# Nanobody substitutions against a bacterial DUF3168 protein

The target is a bacterial DUF3168 domain-containing protein. Its site combines a helix, which presents both polar and hydrophobic side chains, with a strand whose backbone is available for hydrogen bonding.

Target sequence: MQDFYDAIKHLAAGQVYAIVAPAGAQYPTLVYTPIDQSNVASLDGPNQLRRSRVQVDAYALTLVACEQLQEQVLAALLASIKTVADVRMGLTDFDDEAGTYRISVDFTYYR

Starting nanobody (VHH) sequence: QVQLQESGGGLVQAGGSLRLSCAASGYTSSILLMGWYRQAPGKEREFVAAIPRAGSGIYADSVKGRFTISRDNAKNTVYLQMNSLKPEDTAVYYCAAYFIRGYTVIAYWGQGTQVTVSS

Folding the sequences together gives this model.
Amino acid sequence: MQDFYDAIKHLAAGQVYAIVAPAGAQYPTLVYTPIDQSNVASLDGPNQLRRSRVQVDAYALTLVACEQLQEQVLAALLASIKTVADVRMGLTDFDDEAGTYRISVDFTYYR
Amino acid sequence: QVQLQESGGGLVQAGGSLRLSCAASGYTSSILLMGWYRQAPGKEREFVAAIPRAGSGIYADSVKGRFTISRDNAKNTVYLQMNSLKPEDTAVYYCAAYFIRGYTVIAYWGQGTQVTVSS
Repeated sequence: MQDFYDAIKHLAAGQVYAIVAPAGAQYPTLVYTPIDQSNVASLDGPNQLRRSRVQVDAYALTLVACEQLQEQVLAALLASIKTVADVRMGLTDFDDEAGTYRISVDFTYYR
Repeated sequence: QVQLQESGGGLVQAGGSLRLSCAASGYTSSILLMGWYRQAPGKEREFVAAIPRAGSGIYADSVKGRFTISRDNAKNTVYLQMNSLKPEDTAVYYCAAYFIRGYTVIAYWGQGTQVTVSS
């Protein structure tokens, strides 16, 4: 997942974390969670493509900021990852206690 | 239905400049991201630049500092200012636009415009 982190690490003012954000993390925040990885056989012999599915959660104080973060994530992946195969919109949520919005998006790509 | 039309390609000498345009028409209210790809003969299509609805452009390393992407949301048009052109920039340049459809994001592509940089 280093290549995924490297692609997006500059977003959200650098507040990009794997799996869980630390206590007291500031907004905006990106949290990415690897969901699935598998090898896809290549017709050119032992070379393999790796298929990865990663969920990205964008947290922010406004819904628009979450949307903009996810658009920036997509653009960054297109610039860095050879093939983005699928992008699925997931959950949109609001946390009353934190006063924050969350938008989840699943990215499937090959590397 | 969305259609993308590129313009501004042509022949230019090394060190020169070109400005590409891509106008989106049709059902355009949901365009998230617009960008440019290019494909040289015998090579795979490669990313050049993209720009979200709000925010800065994102560039391939090979064009950073030479190319600038910009967007006029009122005209649904994206521009690529290409400066300090090199023969290696010779390619067909394709416009791309990304939309939400249901729970997925899909891309539409233009027909492409030829850019040729002579030495």

All structures here are computed, and the effects on binding are predictions that no experiment has checked. Residues are numbered sequentially along each chain, not by an antibody scheme. The site spans target Glu67 to Ala79 on the helix and Asp86 to Met89 on the strand. Each design is made from and compared with the reference, the best sequence so far, initially the starting nanobody.

1. What does L32K do in CDR1? It is predicted to be deleterious. Leu32 rests against target Glu71, whereas the lysine variant has no reliable modelled pose. Although lysine could in principle pair with glutamate, the result suggests that nonpolar contact with the stem of that side chain suits this position better.

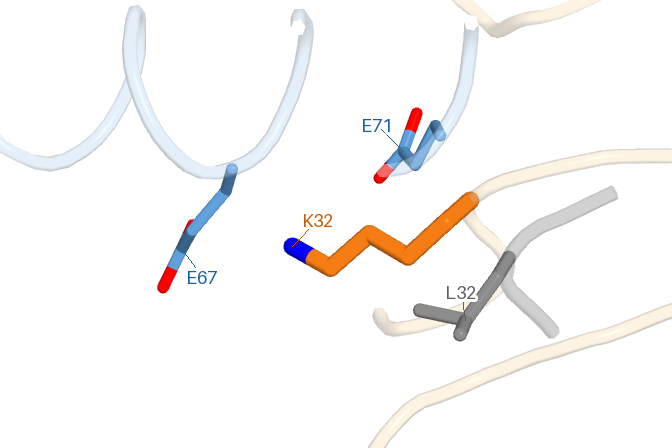
L32K is shown with the old side chain in gray, the new one in orange, and target Glu67 and Glu71 in blue. Dashes in these pictures mark polar contacts in a single prediction; the text counts only contacts that most of the models share.

2. How does T104R in CDR3 fare? The modelled interface improves, and this design becomes the reference. Thr104 only grazes the target strand, while arginine forms a salt bridge with target Asp86 and lies against Arg88. Its longer reach apparently outweighs the cost of bringing like charges together.

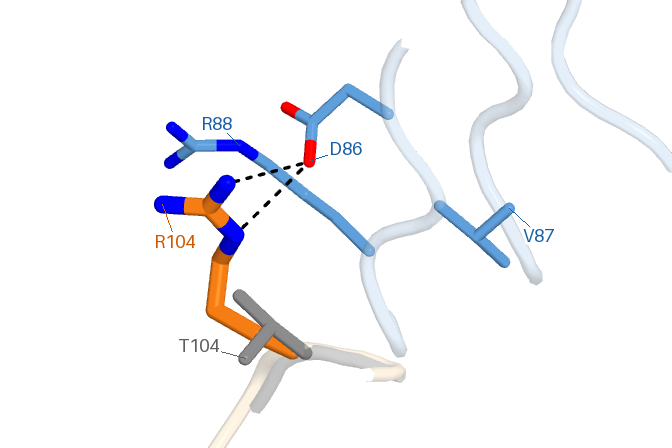
T104R is shown with target Asp86, Val87 and Arg88.

3. What if R104W puts an aromatic ring there? The substitution is predicted to be neutral, so Arg104 stays. Tryptophan gives up the salt bridge but lies across target Asp86, Val87 and Arg88. Broad packing and relief from charge repulsion may compensate for the lost ion pair.

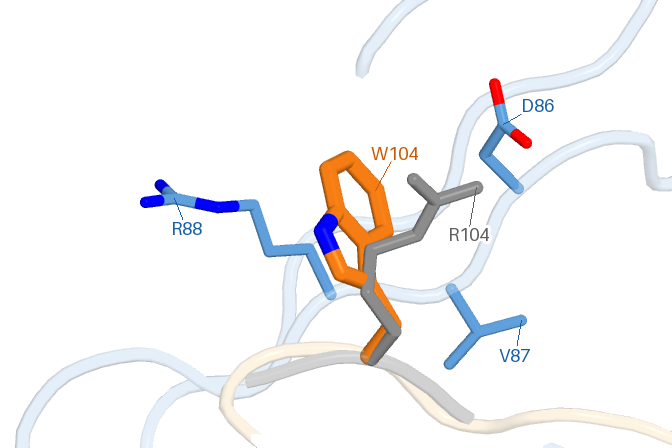
R104W appears beside target Asp86, Val87 and Arg88.

4. What follows from Y98H in CDR3? The design is predicted to bind much more weakly. Tyr98 sits against Leu74 and Leu78 of the target helix, and with histidine the nanobody cannot be placed with confidence. A smaller, more polar ring is probably a poor partner for these leucines.

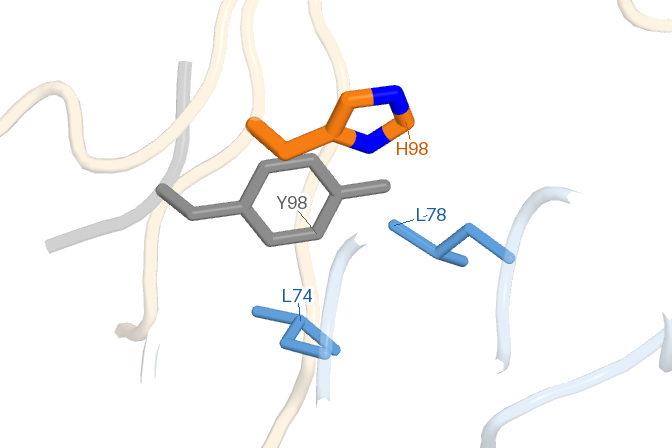
Y98H is shown with target Leu74 and Leu78.

5. Does I58M in CDR2 alter the interface? Predicted binding is essentially unchanged, and the reference stands. Flexible methionine touches target Ala75 and Ala76 just as branched isoleucine does, so it seems to offer nothing new to this nonpolar patch.

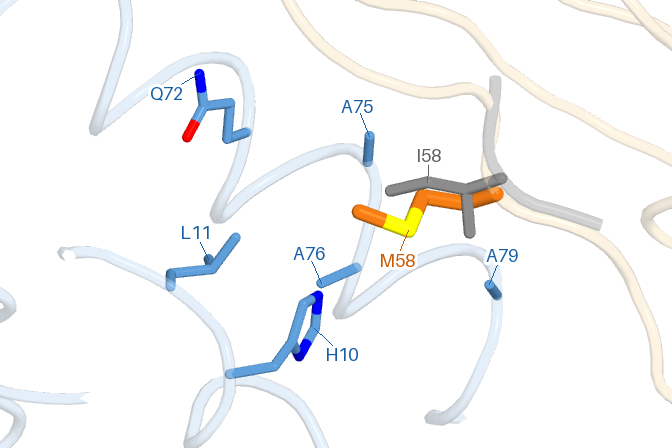
I58M is shown with nearby target residues, including Gln72, Ala75, Ala76 and Ala79.

6. How does the complex respond to P52H in CDR2? The modelled interface deteriorates sharply. Pro52 lies against target Glu71, but the histidine variant has no dependable pose. Compact proline may fit a space too tight for histidine, and its restricted backbone may also shape the loop.

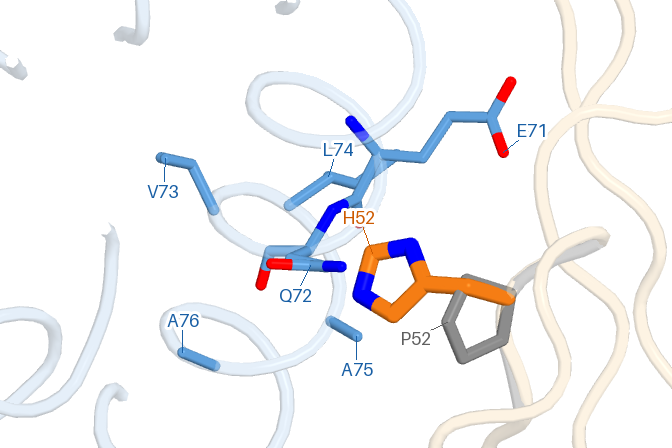
P52H is laid onto the earlier design's pose, beside target residues Glu71 through Ala76.

7. What happens when I58V shortens that CDR2 side chain? The design is predicted to bind more tightly, and Val58 is carried forward. Valine keeps the contact with target Ala75 and touches Ala79 in place of Ala76. Since methionine brought no gain, a smaller hydrophobic group may settle more comfortably against the helix.

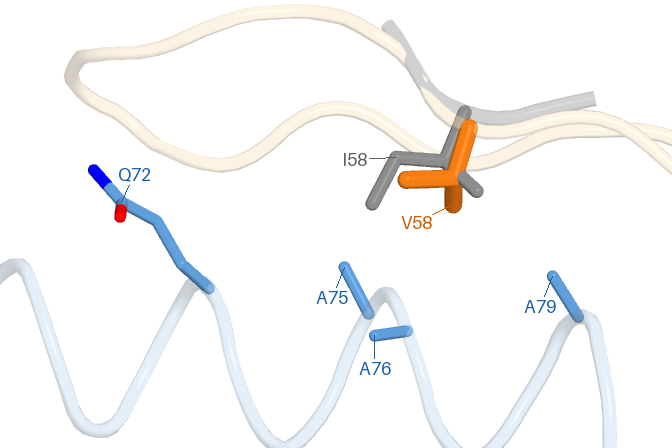
I58V appears with target Gln72, Ala75, Ala76 and Ala79.

8. What is the effect of V105T in CDR3? It is predicted to destabilize the complex greatly. Val105 pairs its backbone with that of target Val87 through a hydrogen bond and also packs against it, while the threonine variant yields no trustworthy pose. The side chains are similar in shape, so the likely cost is a hydroxyl in nonpolar surroundings.

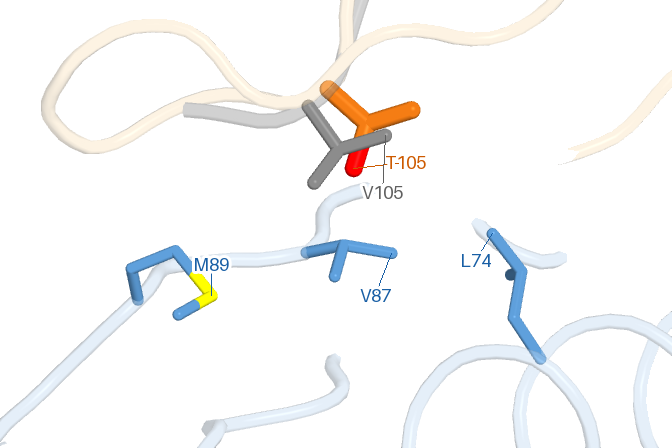
V105T is shown with target Leu74, Val87 and Met89.

9. What comes of removing a hydroxyl with Y98F? The substitution is predicted to be strongly deleterious. Phenylalanine still touches target Leu78 but loses Leu74, and binder Arg104 no longer rests on target Arg88. The hydroxyl may help position the ring and CDR3, although the contacts show no target hydrogen bond to explain this.

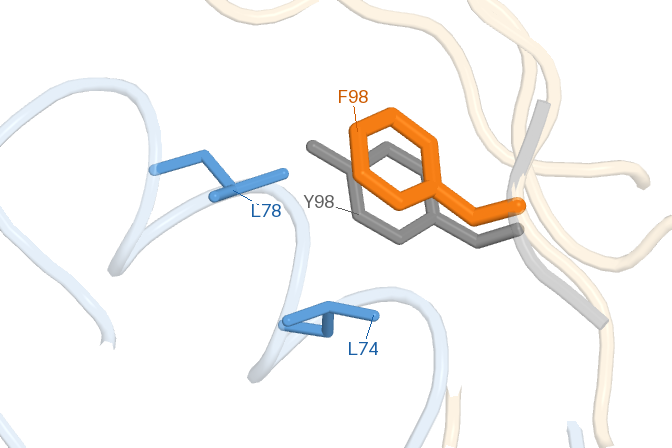
Y98F appears beside target Leu74 and Leu78.

10. How does P52K compare with the reference? Predicted binding is far weaker. Where proline met target Glu71, lysine leaves the pose unresolved. As with histidine, added bulk or an altered loop shape could be responsible, and the nearby negative charge does not appear to compensate.

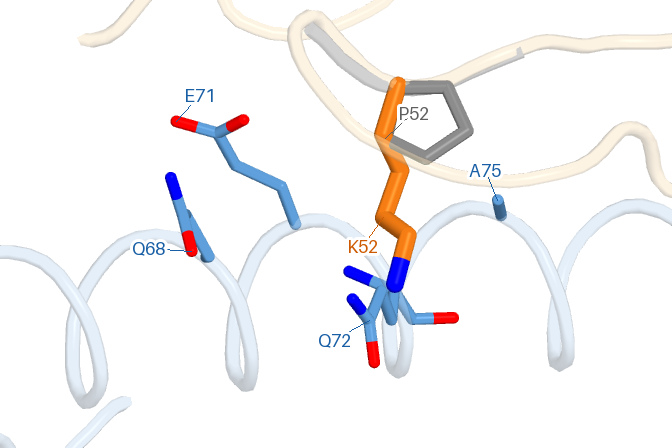
P52K is laid onto the earlier design's pose, with target Gln68, Glu71, Gln72 and Ala75.

11. What does R104Y do against the strand? It is predicted to be neutral, and Arg104 is retained. Tyrosine loses the salt bridge to target Asp86 but still packs against Arg88, without the repulsion. Arginine, tryptophan and tyrosine perform alike, suggesting that reach and packing matter more here than charge.

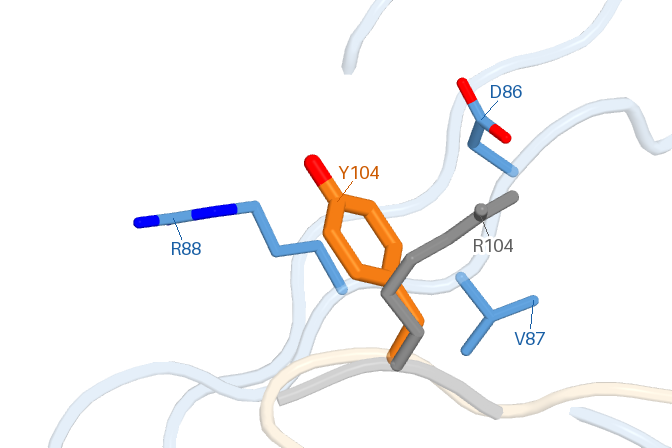
R104Y is shown with target Asp86, Val87 and Arg88.

12. How does L33M in CDR1 turn out? The modelled interface deteriorates markedly. Methionine keeps leucine's contacts with target Leu74 and Ala75 and adds Leu78, but binder Pro52 loses touch with target Glu71. The longer side chain may displace the neighboring loop, gaining a local contact at the expense of overall fit.

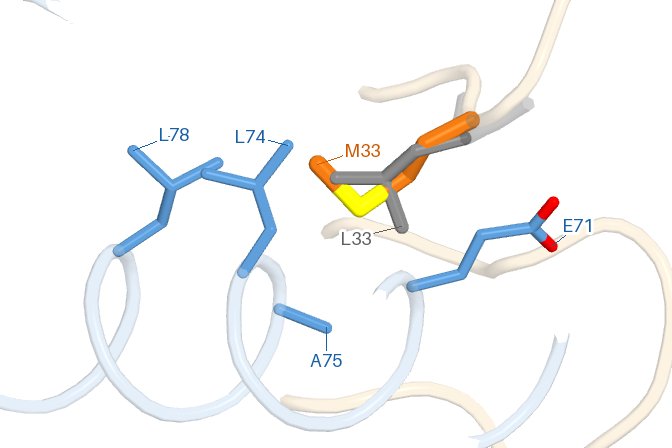
L33M appears with target Glu71, Leu74, Ala75 and Leu78.

13. What if G55D adds a side chain in CDR2? Predicted binding stays about the same, so the substitution is not kept. Glycine scarcely reaches target Gln72, whereas aspartate packs against it and forms a hydrogen bond. The cost of partly removing water from a charged group may cancel that gain.

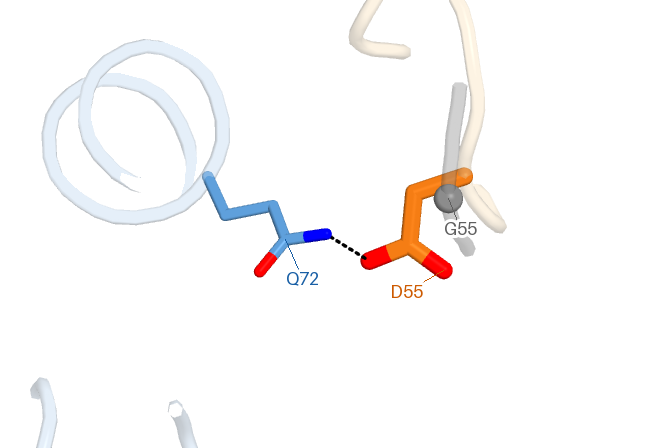
G55D is shown beside target Gln72.

14. And what does G55S do? It is predicted to stabilize the complex, making this design the reference. Serine also packs and hydrogen bonds with target Gln72, although binder Ala54 loses contact with target Gln68. Comparison with aspartate suggests that this bond pays off when a small, uncharged residue supplies it.

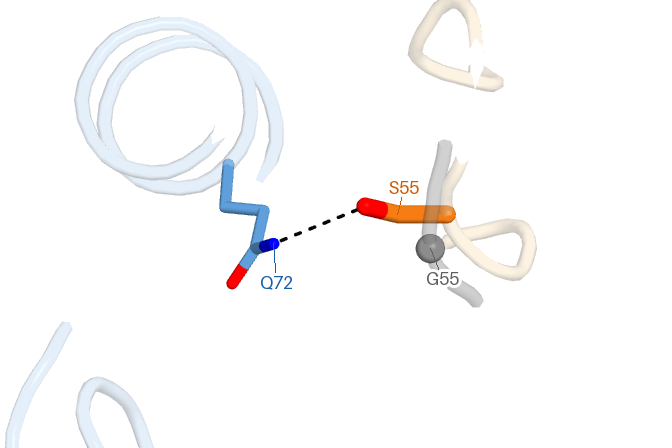
G55S is shown beside target Gln72.

15. What results from P52I, which introduces a branched hydrophobic residue? The design is predicted to bind far more weakly. In the current reference, Pro52 nestles against target Glu71, Gln72 and Ala75, and no convincing pose emerges with isoleucine. Nonpolar character alone seems unable to replace proline's shape.

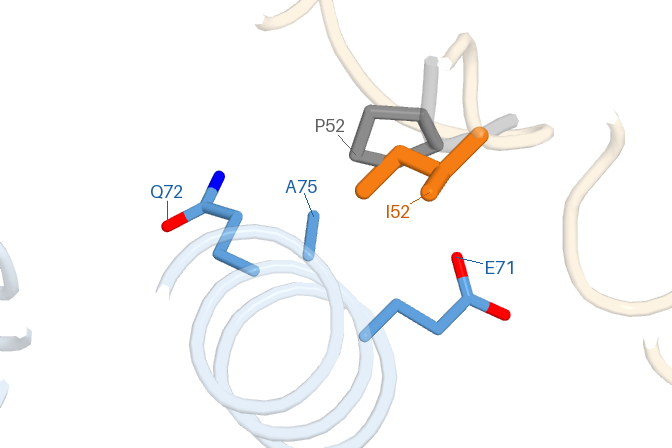
P52I appears with target Glu71, Gln72 and Ala75.

16. What happens when F99A removes a ring from CDR3? The substitution is predicted to be beneficial and joins the reference. Neither residue contacts the target consistently. Elsewhere, binder Glu44 loses a salt bridge with target Lys82, and binder Ile100 stops touching target Met89. The contacts do not explain the gain.

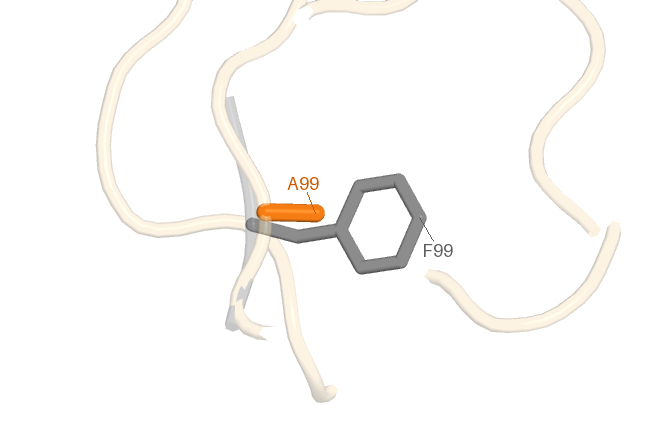
F99A is shown with no target residue close enough to be drawn.

17. How does P52I fare with Ala99 in place? It is again predicted to be strongly deleterious. This time a pose is available: isoleucine touches target Glu71 but loses proline's contact with Ala75, and binder Ser55 loses its hydrogen bond and packing with target Gln72. This supports the inference that replacing Pro52 disturbs the seating of CDR2.

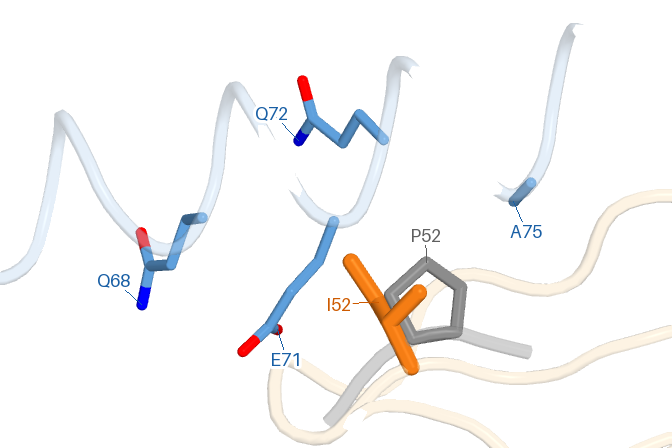
P52I is shown with target Gln68, Glu71, Gln72 and Ala75.

18. What does the extra carbon of V105I do? The effect is predicted to be neutral, and Val105 stays. Isoleucine preserves the backbone hydrogen bond with target Val87 and the packing against Val87 and Met89, though binder Pro52 loses contact with target Ala75. Set beside threonine, it suggests that a little extra bulk is better tolerated than polarity.

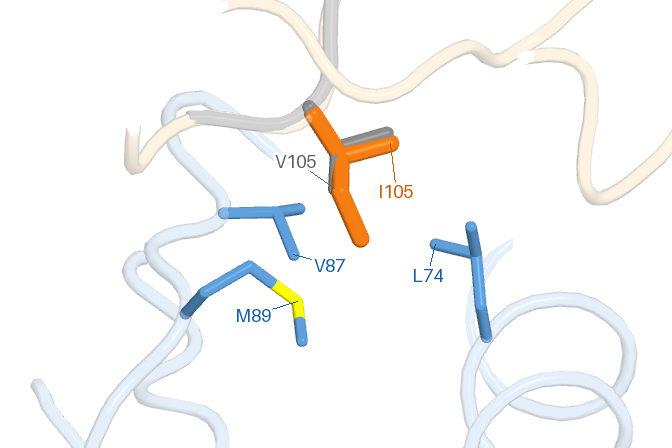
V105I appears with target Leu74, Val87 and Met89.

19. How does Y98P affect the complex? It is predicted to destabilize it severely. Tyrosine covers target Leu74 and Leu78, whereas the proline variant cannot be positioned reliably. Proline removes the aromatic ring and the backbone NH, so it may disrupt both the packing and the base of CDR3.

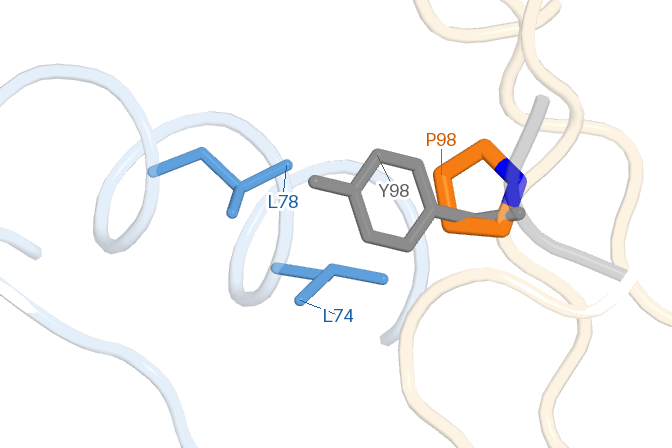
Y98P is shown with target Leu74 and Leu78.

The best design overall is G55S/I58V/F99A/T104R, reached in design 16 and predicted to bind much more tightly than the starting nanobody, with a confidently modelled interface.

Final sequence: QVQLQESGGGLVQAGGSLRLSCAASGYTSSILLMGWYRQAPGKEREFVAAIPRASSGVYADSVKGRFTISRDNAKNTVYLQMNSLKPEDTAVYYCAAYAIRGYRVIAYWGQGTQVTVSS

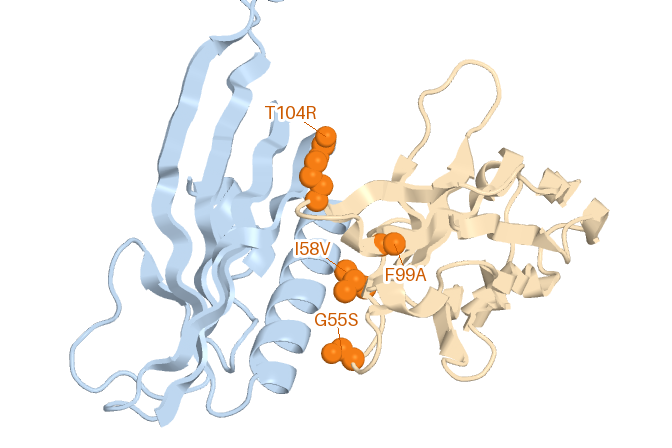
The whole final complex is shown with the target in pale blue, the binder in pale orange, and side chains that differ from the start as orange spheres.

Against the nonpolar part of the target helix, the predictions favor closely fitted hydrophobic side chains. Binder Tyr98 covers Leu74 and Leu78, binder Leu33 meets Leu74 and Ala75, framework Phe47 lies on Leu78 and Ala79, and the binder's small Val58 touches Ala75. At the polar end, target Glu71 is served by packing from binder Leu32 and Pro52 and a salt bridge from Arg53, while target Gln72 is best matched by a small, uncharged hydrogen-bonding residue, Ser55.

Along the strand, the models favor backbone pairing of binder Tyr103 with target Met89 and of binder Val105 with target Val87. Binder position 105 accepts valine or isoleucine, and position 104 suits a large side chain, whether arginine or aromatic. Alanine is preferred to phenylalanine at position 99, for reasons that remain unclear.

The predictions argue against replacing binder Pro52 or Tyr98, placing lysine at position 32, lengthening Leu33 to methionine, or making position 105 polar. Even conservative substitutions can be costly at these positions, and a new contact is worth having only if the interface as a whole benefits.